Biochemist: The target is a Lar family restriction alleviation protein from Pseudomonas.

Target sequence: MAALACSQCGALPERRLDPNSDMRVYACTGCKHRGELTTSEARALASWNLINDPDLPRHGCKPSPAPRFRQRAGLWGAYCSCGFDDAGYHSLEGARAGWARALR

Starting minibinder: VDESKNYYYFWAGNELLRYDKKTGELYVVYILDENDNYIKNDKPIAKSKKQGRKIFRKLLKIAIEKGYLDEKYFEGLSSYEDFLKIISQ

Structural biologist: Every structure and every effect on binding here is computed, not measured in an experiment.

Biochemist: What happens with D2S and L32Y together?

Structural biologist: Predicted affinity falls sharply. In the starting binder, loop residue Asp2 hydrogen-bonds to the target's Thr38 and Thr39, and Leu32, on the third strand, rests against the target's Gln71. The variant has no reliably placed complex, so neither swap can be singled out.

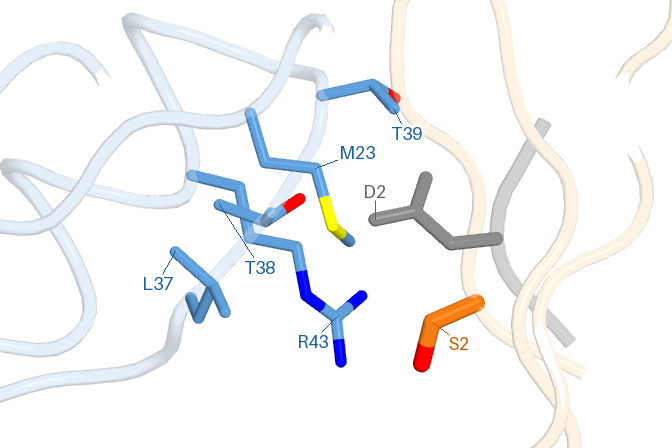
D2S, overlaid on the earlier pose near target Met23, Thr38 and Thr39, with the old side chain gray, the new one orange and target residues blue. Here and below, any dashes link polar atoms that lie close in one sampled model; the text follows the consensus of the predictions, so the two can differ.

Biochemist: And N14S with Y73F, both in binder loops?

Structural biologist: The ranking is essentially unchanged. Asn14 hydrogen-bonds to the backbone of the target's Ala73, which serine only grazes. Tyr73 lies against the target's His90, while phenylalanine finds no lasting contact. Those contacts may be dispensable, or offset by a new salt bridge from binder Asp2 to target Arg43.

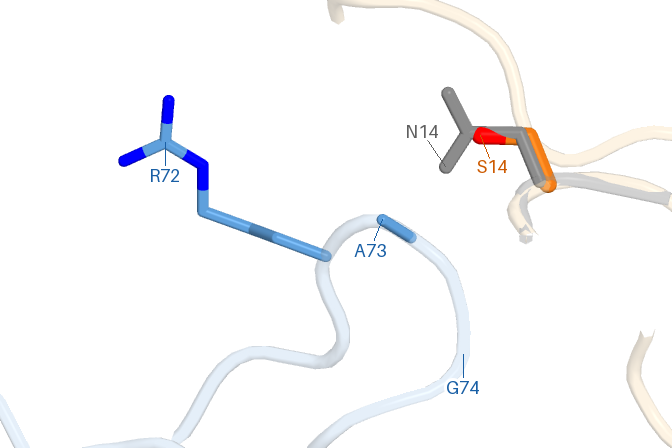
N14S beside target Arg72, Ala73 and Gly74.

Biochemist: What about E3L?

Structural biologist: It ranks far lower. The binder's Glu3 hydrogen-bonds to the target's Thr39 through its backbone, which leucine could also do, yet the variant has no dependable pose. Perhaps this loop needs the glutamate's charge, but the contacts don't explain the loss.

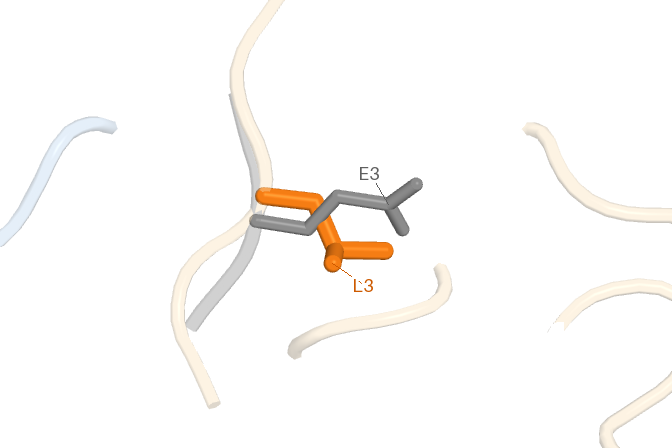
E3L, with no target residue near enough to draw.

Biochemist: How do N14D and G52A fare?

Structural biologist: Predicted affinity rises, and both swaps enter the running best. Binder Asp14 keeps asparagine's hydrogen bond to the backbone of the target's Ala73. Position 52, in the first helix, has no stable target contact either way, though alanine generally favors a helix more than glycine does. Elsewhere, binder Lys40 gains a salt bridge to target Asp18, while binder Tyr9 loses its bond to target Asp22. The credit can't be divided between the swaps.

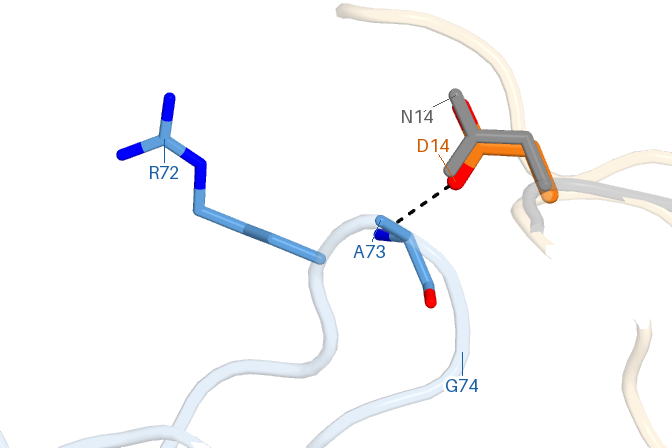
N14D beside target Arg72, Ala73 and Gly74.

Biochemist: What does Y30W do on the binder's third strand?

Structural biologist: It ranks lower than the running best. Tyr30 hydrogen-bonds to the target's Asp18 and nestles against its Met23 and Leu37. Tryptophan still touches Asp18 and Leu37, but bonds to the target's Ser21 instead. The tyrosine hydroxyl seems better placed for the acidic Asp18.

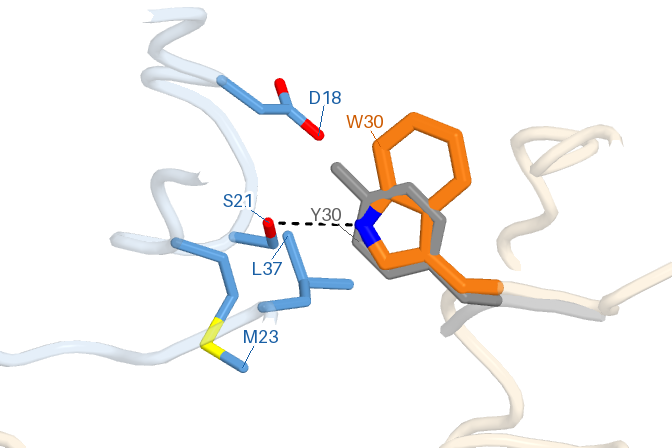
Y30W among target Asp18, Ser21, Met23 and Leu37.

Biochemist: And K72F?

Structural biologist: Predicted affinity falls a long way. Lys72, in a binder loop, only brushes the target's Tyr89, and phenylalanine holds no contact. The binder shifts, losing the backbone bond between its Gly13 and the target's Gly74, along with Leu32's contact with the target's Gln71. The lysine may influence the pose indirectly.

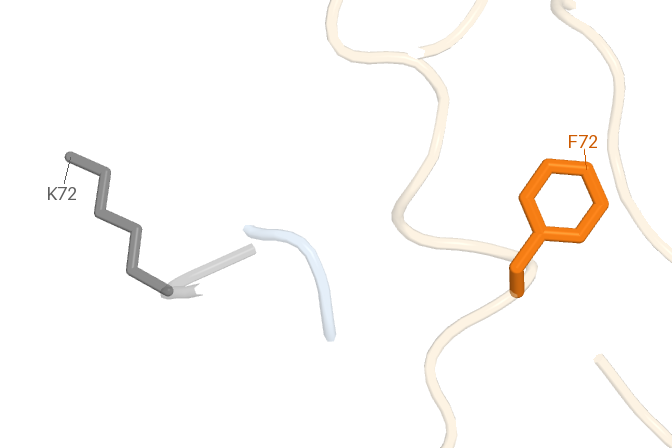
K72F, with the old binder overlaid on the new pose and no target residue within drawing range.

Biochemist: What comes of E3Y?

Structural biologist: This variant ranks much lower, although binder Tyr3 retains the backbone bond to the target's Thr39. Binder Asp2 now sits near the target's Glu36, a like charge, and binder Leu77 leaves the target's His90 and Ser91. With leucine also faring poorly, I infer that position 3 prefers glutamate to a largely nonpolar side chain.

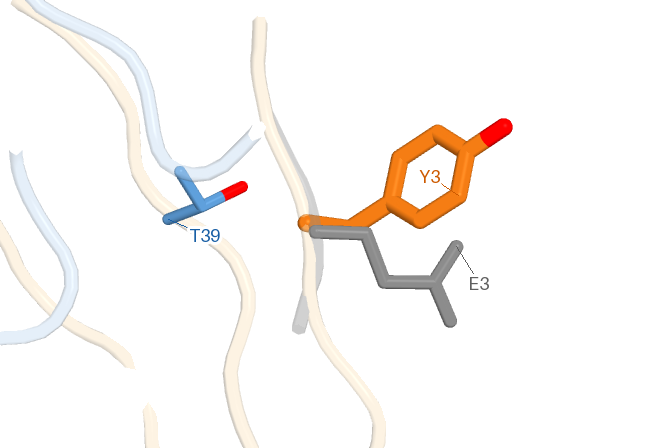
E3Y next to target Thr39.

Biochemist: How about D2H with L77Y?

Structural biologist: The pair brings a steep fall in predicted affinity. Binder His2 bonds to the target's Glu36, Thr38 and Leu37 backbone, but lacks aspartate's bonds to Thr39. On the binder's second helix, Tyr77 trades leucine's packing against the target's His90 and Ser91 for backbone bonding to Ser91. Either swap could be responsible.

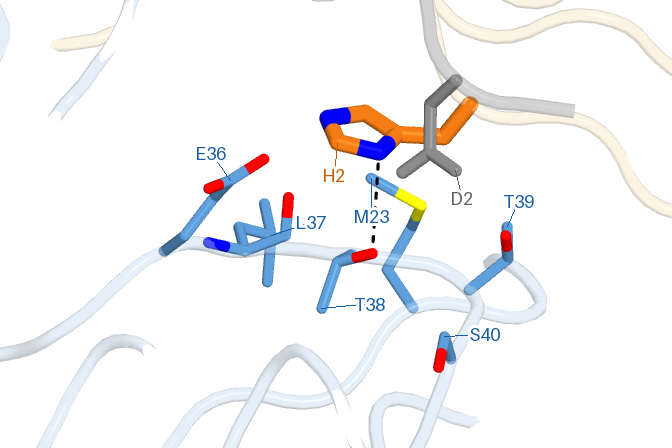
D2H near target Glu36, Leu37, Thr38 and Thr39.

Biochemist: And L77S?

Structural biologist: It ranks about level with the running best, which stays. Binder Ser77 still touches the target's His90, though no longer Ser91. Leucine's hydrophobic bulk appears to add little here.

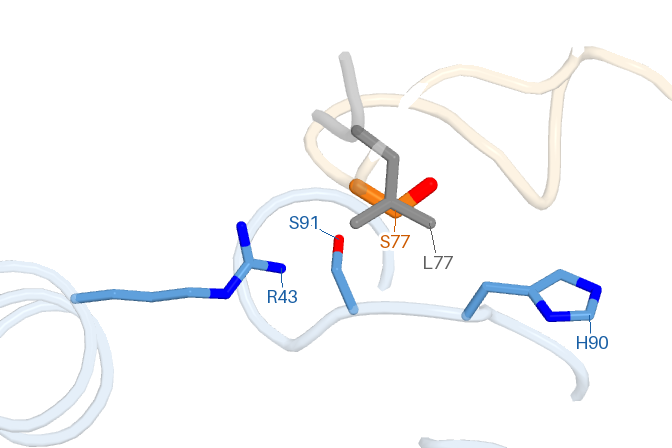
L77S near target Arg43, His90 and Ser91.

Biochemist: What does K72L give?

Structural biologist: It ranks far lower, and its placement on the target is uncertain. Both hydrophobic replacements for binder Lys72 fare badly, suggesting that its charge or flexibility matters. Its slight contact with the target's Tyr89 doesn't account for so large an effect.

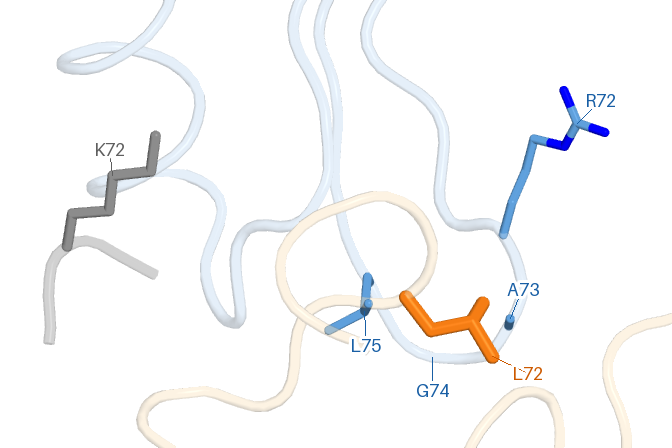
K72L, overlaid on the earlier pose near target Arg72, Ala73, Gly74 and Leu75.

Biochemist: What about D2H alone?

Structural biologist: Predicted affinity falls heavily, so this swap needs no help from L77Y to do damage. Binder His2 bonds to the target's Glu36 and touches Thr38, but aspartate's hydrogen bonds to Thr38 and Thr39 are gone. A compact carboxylate probably suits those threonines, since it can accept bonds from both hydroxyls and backbone.

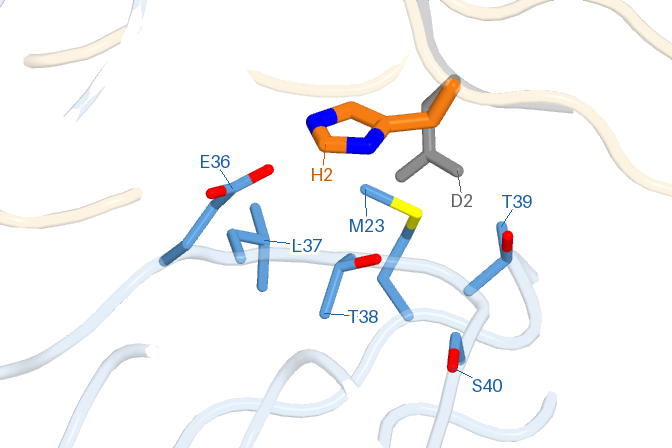
D2H beside target Glu36, Thr38 and Thr39.

Biochemist: How does G13R do?

Structural biologist: It ranks higher and joins the running best. In this binder loop, arginine keeps glycine's backbone bond to the target's Gly74, with no evident contact from its side chain. Binder Tyr9 gains contact with target Ser21 and a bond to the backbone of target Asp22, while the salt bridge from binder Lys40 disappears. The benefit may be indirect, perhaps from a less flexible loop.

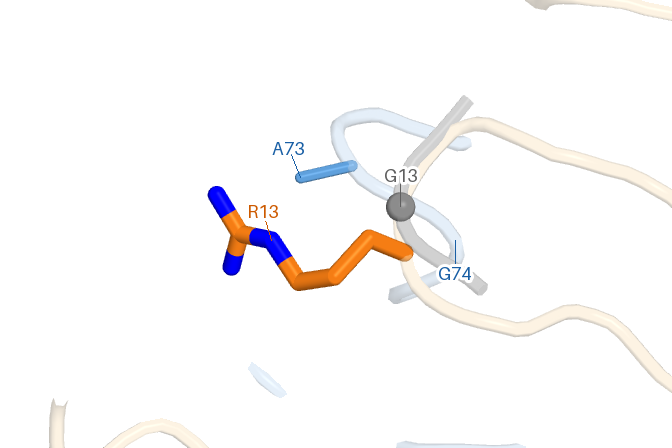
G13R beside target Ala73 and Gly74.

Biochemist: And W11V, on the binder's first strand?

Structural biologist: There is a large fall in predicted affinity. Trp11 lies against the target's Gln71, and with valine no trustworthy pose emerges. The broad ring probably supplies a packing surface that valine cannot, though it might also support the binder's own fold.

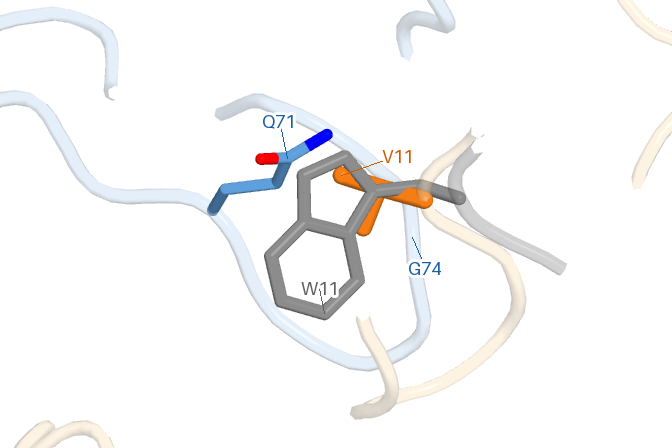
W11V near target Gln71 and Gly74.

Biochemist: What happens with Y30F and K40S?

Structural biologist: Together they rank lower. Binder Phe30 still packs against the target's Asp18 and Leu37, but has no hydroxyl to bond to Asp18 and Asn20. On the binder's fourth strand, Lys40 bonds to and rests on Asn20, whereas Ser40 bonds to both Asp18 and Asn20. Losing tyrosine's bond to Asp18 fits the tryptophan result, but the swaps aren't separated.

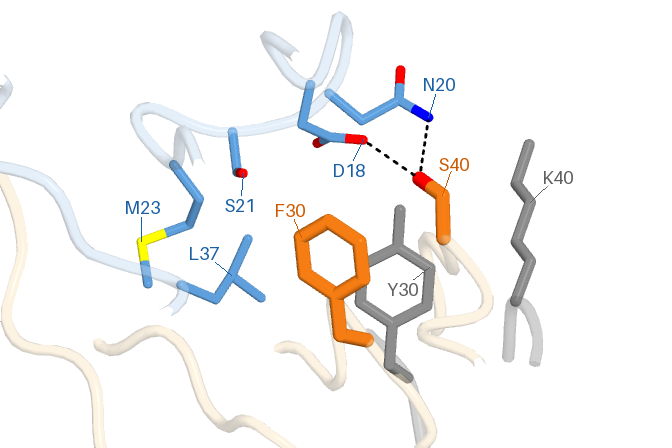
Y30F and K40S near target Asp18, Asn20, Met23 and Leu37.

Biochemist: What about L32S?

Structural biologist: Predicted affinity rises, and the running best takes this swap. Binder Leu32 packs against the target's Gln71, whereas serine hydrogen-bonds to the backbone of its Ala73 and Gly74, bonds that binder residues 13 and 14 give up. Binder Asp33 also pairs backbones with target Ala73, and binder Asp36 gains a salt bridge to target Arg34. A small polar residue seems to let the strand settle against this target loop.

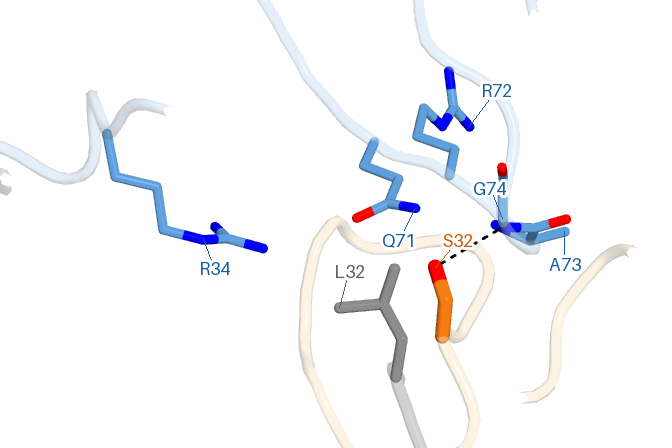
L32S near target Arg34, Gln71, Ala73 and Gly74.

Biochemist: And L69I?

Structural biologist: The ranking hardly moves, so leucine stays. Both side chains only skim the target's His90 from this binder loop, so the difference in branching probably has little to act on.

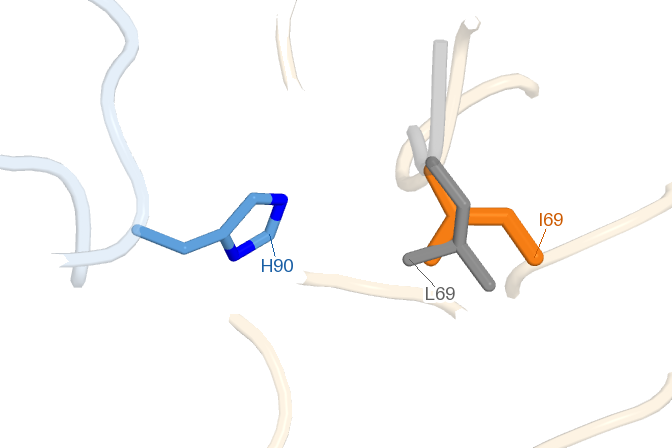
L69I near target His90.

Biochemist: What does Y38A do?

Structural biologist: It ranks far below the running best. Tyr38, on the binder's fourth strand, hydrogen-bonds to the target's Arg34 and Gln71 and packs against them and Leu37. Alanine reaches none of these, and binder Tyr30 also loses the target's Asn20. The tyrosine's ring and hydroxyl seem to tie separate stretches of the target to the binder.

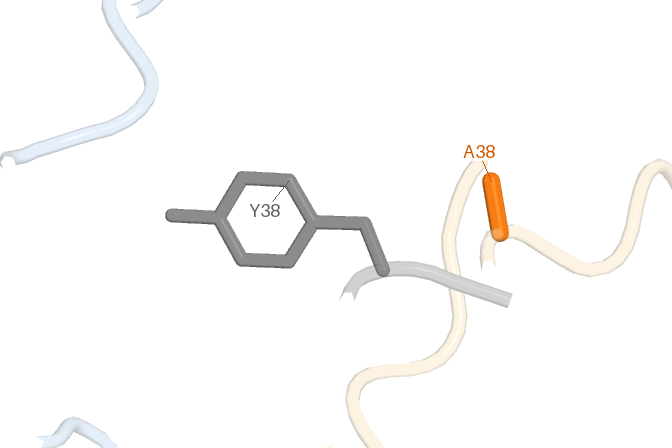
Y38A, with the old binder overlaid on the new pose and no target residue close enough to show.

Biochemist: How about E34N with D36I?

Structural biologist: Predicted affinity falls steeply. Binder Glu34, in a loop, bonds through its backbone to the target's Arg72. Binder Asp36, on the fourth strand, forms a salt bridge with the target's Arg34, leans on Arg70 and bonds to the backbone of Gln71. Neither replacement keeps a stable contact. Removing negative charge beside these arginines is a plausible cause, though each swap's share is unknown.

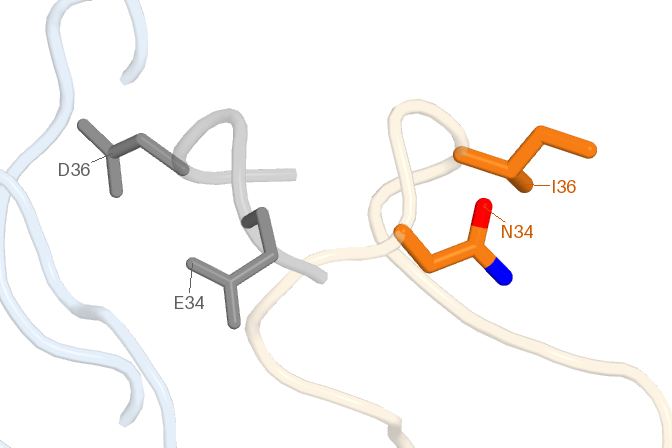
E34N and D36I, with the old binder overlaid on the new pose and no target residue near enough to appear.

Biochemist: Which design comes out best overall?

Structural biologist: The one carrying G13R, N14D, L32S and G52A. It ranks far higher than the start, and its interface is predicted with confidence.

Final design: VDESKNYYYFWARDELLRYDKKTGELYVVYISDENDNYIKNDKPIAKSKKQARKIFRKLLKIAIEKGYLDEKYFEGLSSYEDFLKIISQ

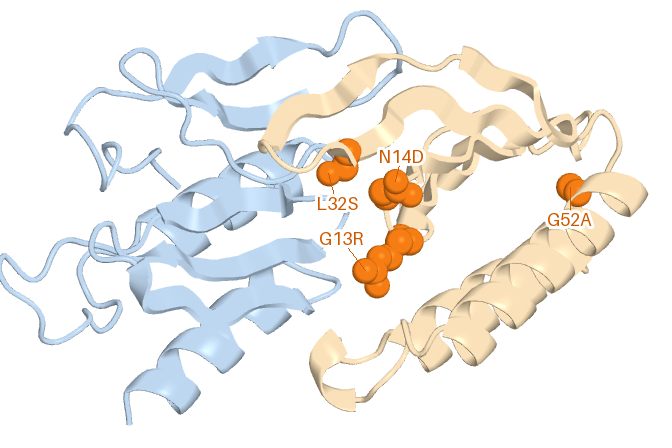
The whole final complex, with the target pale blue, the binder pale orange and side chains that differ from the start as orange spheres.

Biochemist: So what does this target want from a binder?

Structural biologist: The predictions favor aspartate at binder position 2, bonding to the target's Thr38 and Thr39, with glutamate beside it at 3. They favor aromatic side chains on the binder's strands: Trp11 against the target's Gln71, Tyr30 with its hydroxyl toward the target's Asp18 and Asn20, and Tyr38 spanning the target's Arg34, Leu37 and Gln71. Binder Tyr9 also covers target Ser21 through Met23, though no variant tests it.

Against the backbone of the target's Ala73 and Gly74, they favor a small hydrogen-bonding residue, serine, at binder position 32. Arginine helps at binder position 13, apparently indirectly. Binder Asp14 and Ala52 are supported only as a pair, as are the acidic Glu34 and Asp36 facing the target's arginines. Binder positions 69 and 77, near the target's His90, tolerate isoleucine and serine respectively.

The predictions argue against histidine at binder position 2, hydrophobic replacements for Glu3 or Lys72, shrinking Trp11 or Tyr38, and replacing Tyr30 with a ring that lacks its hydroxyl.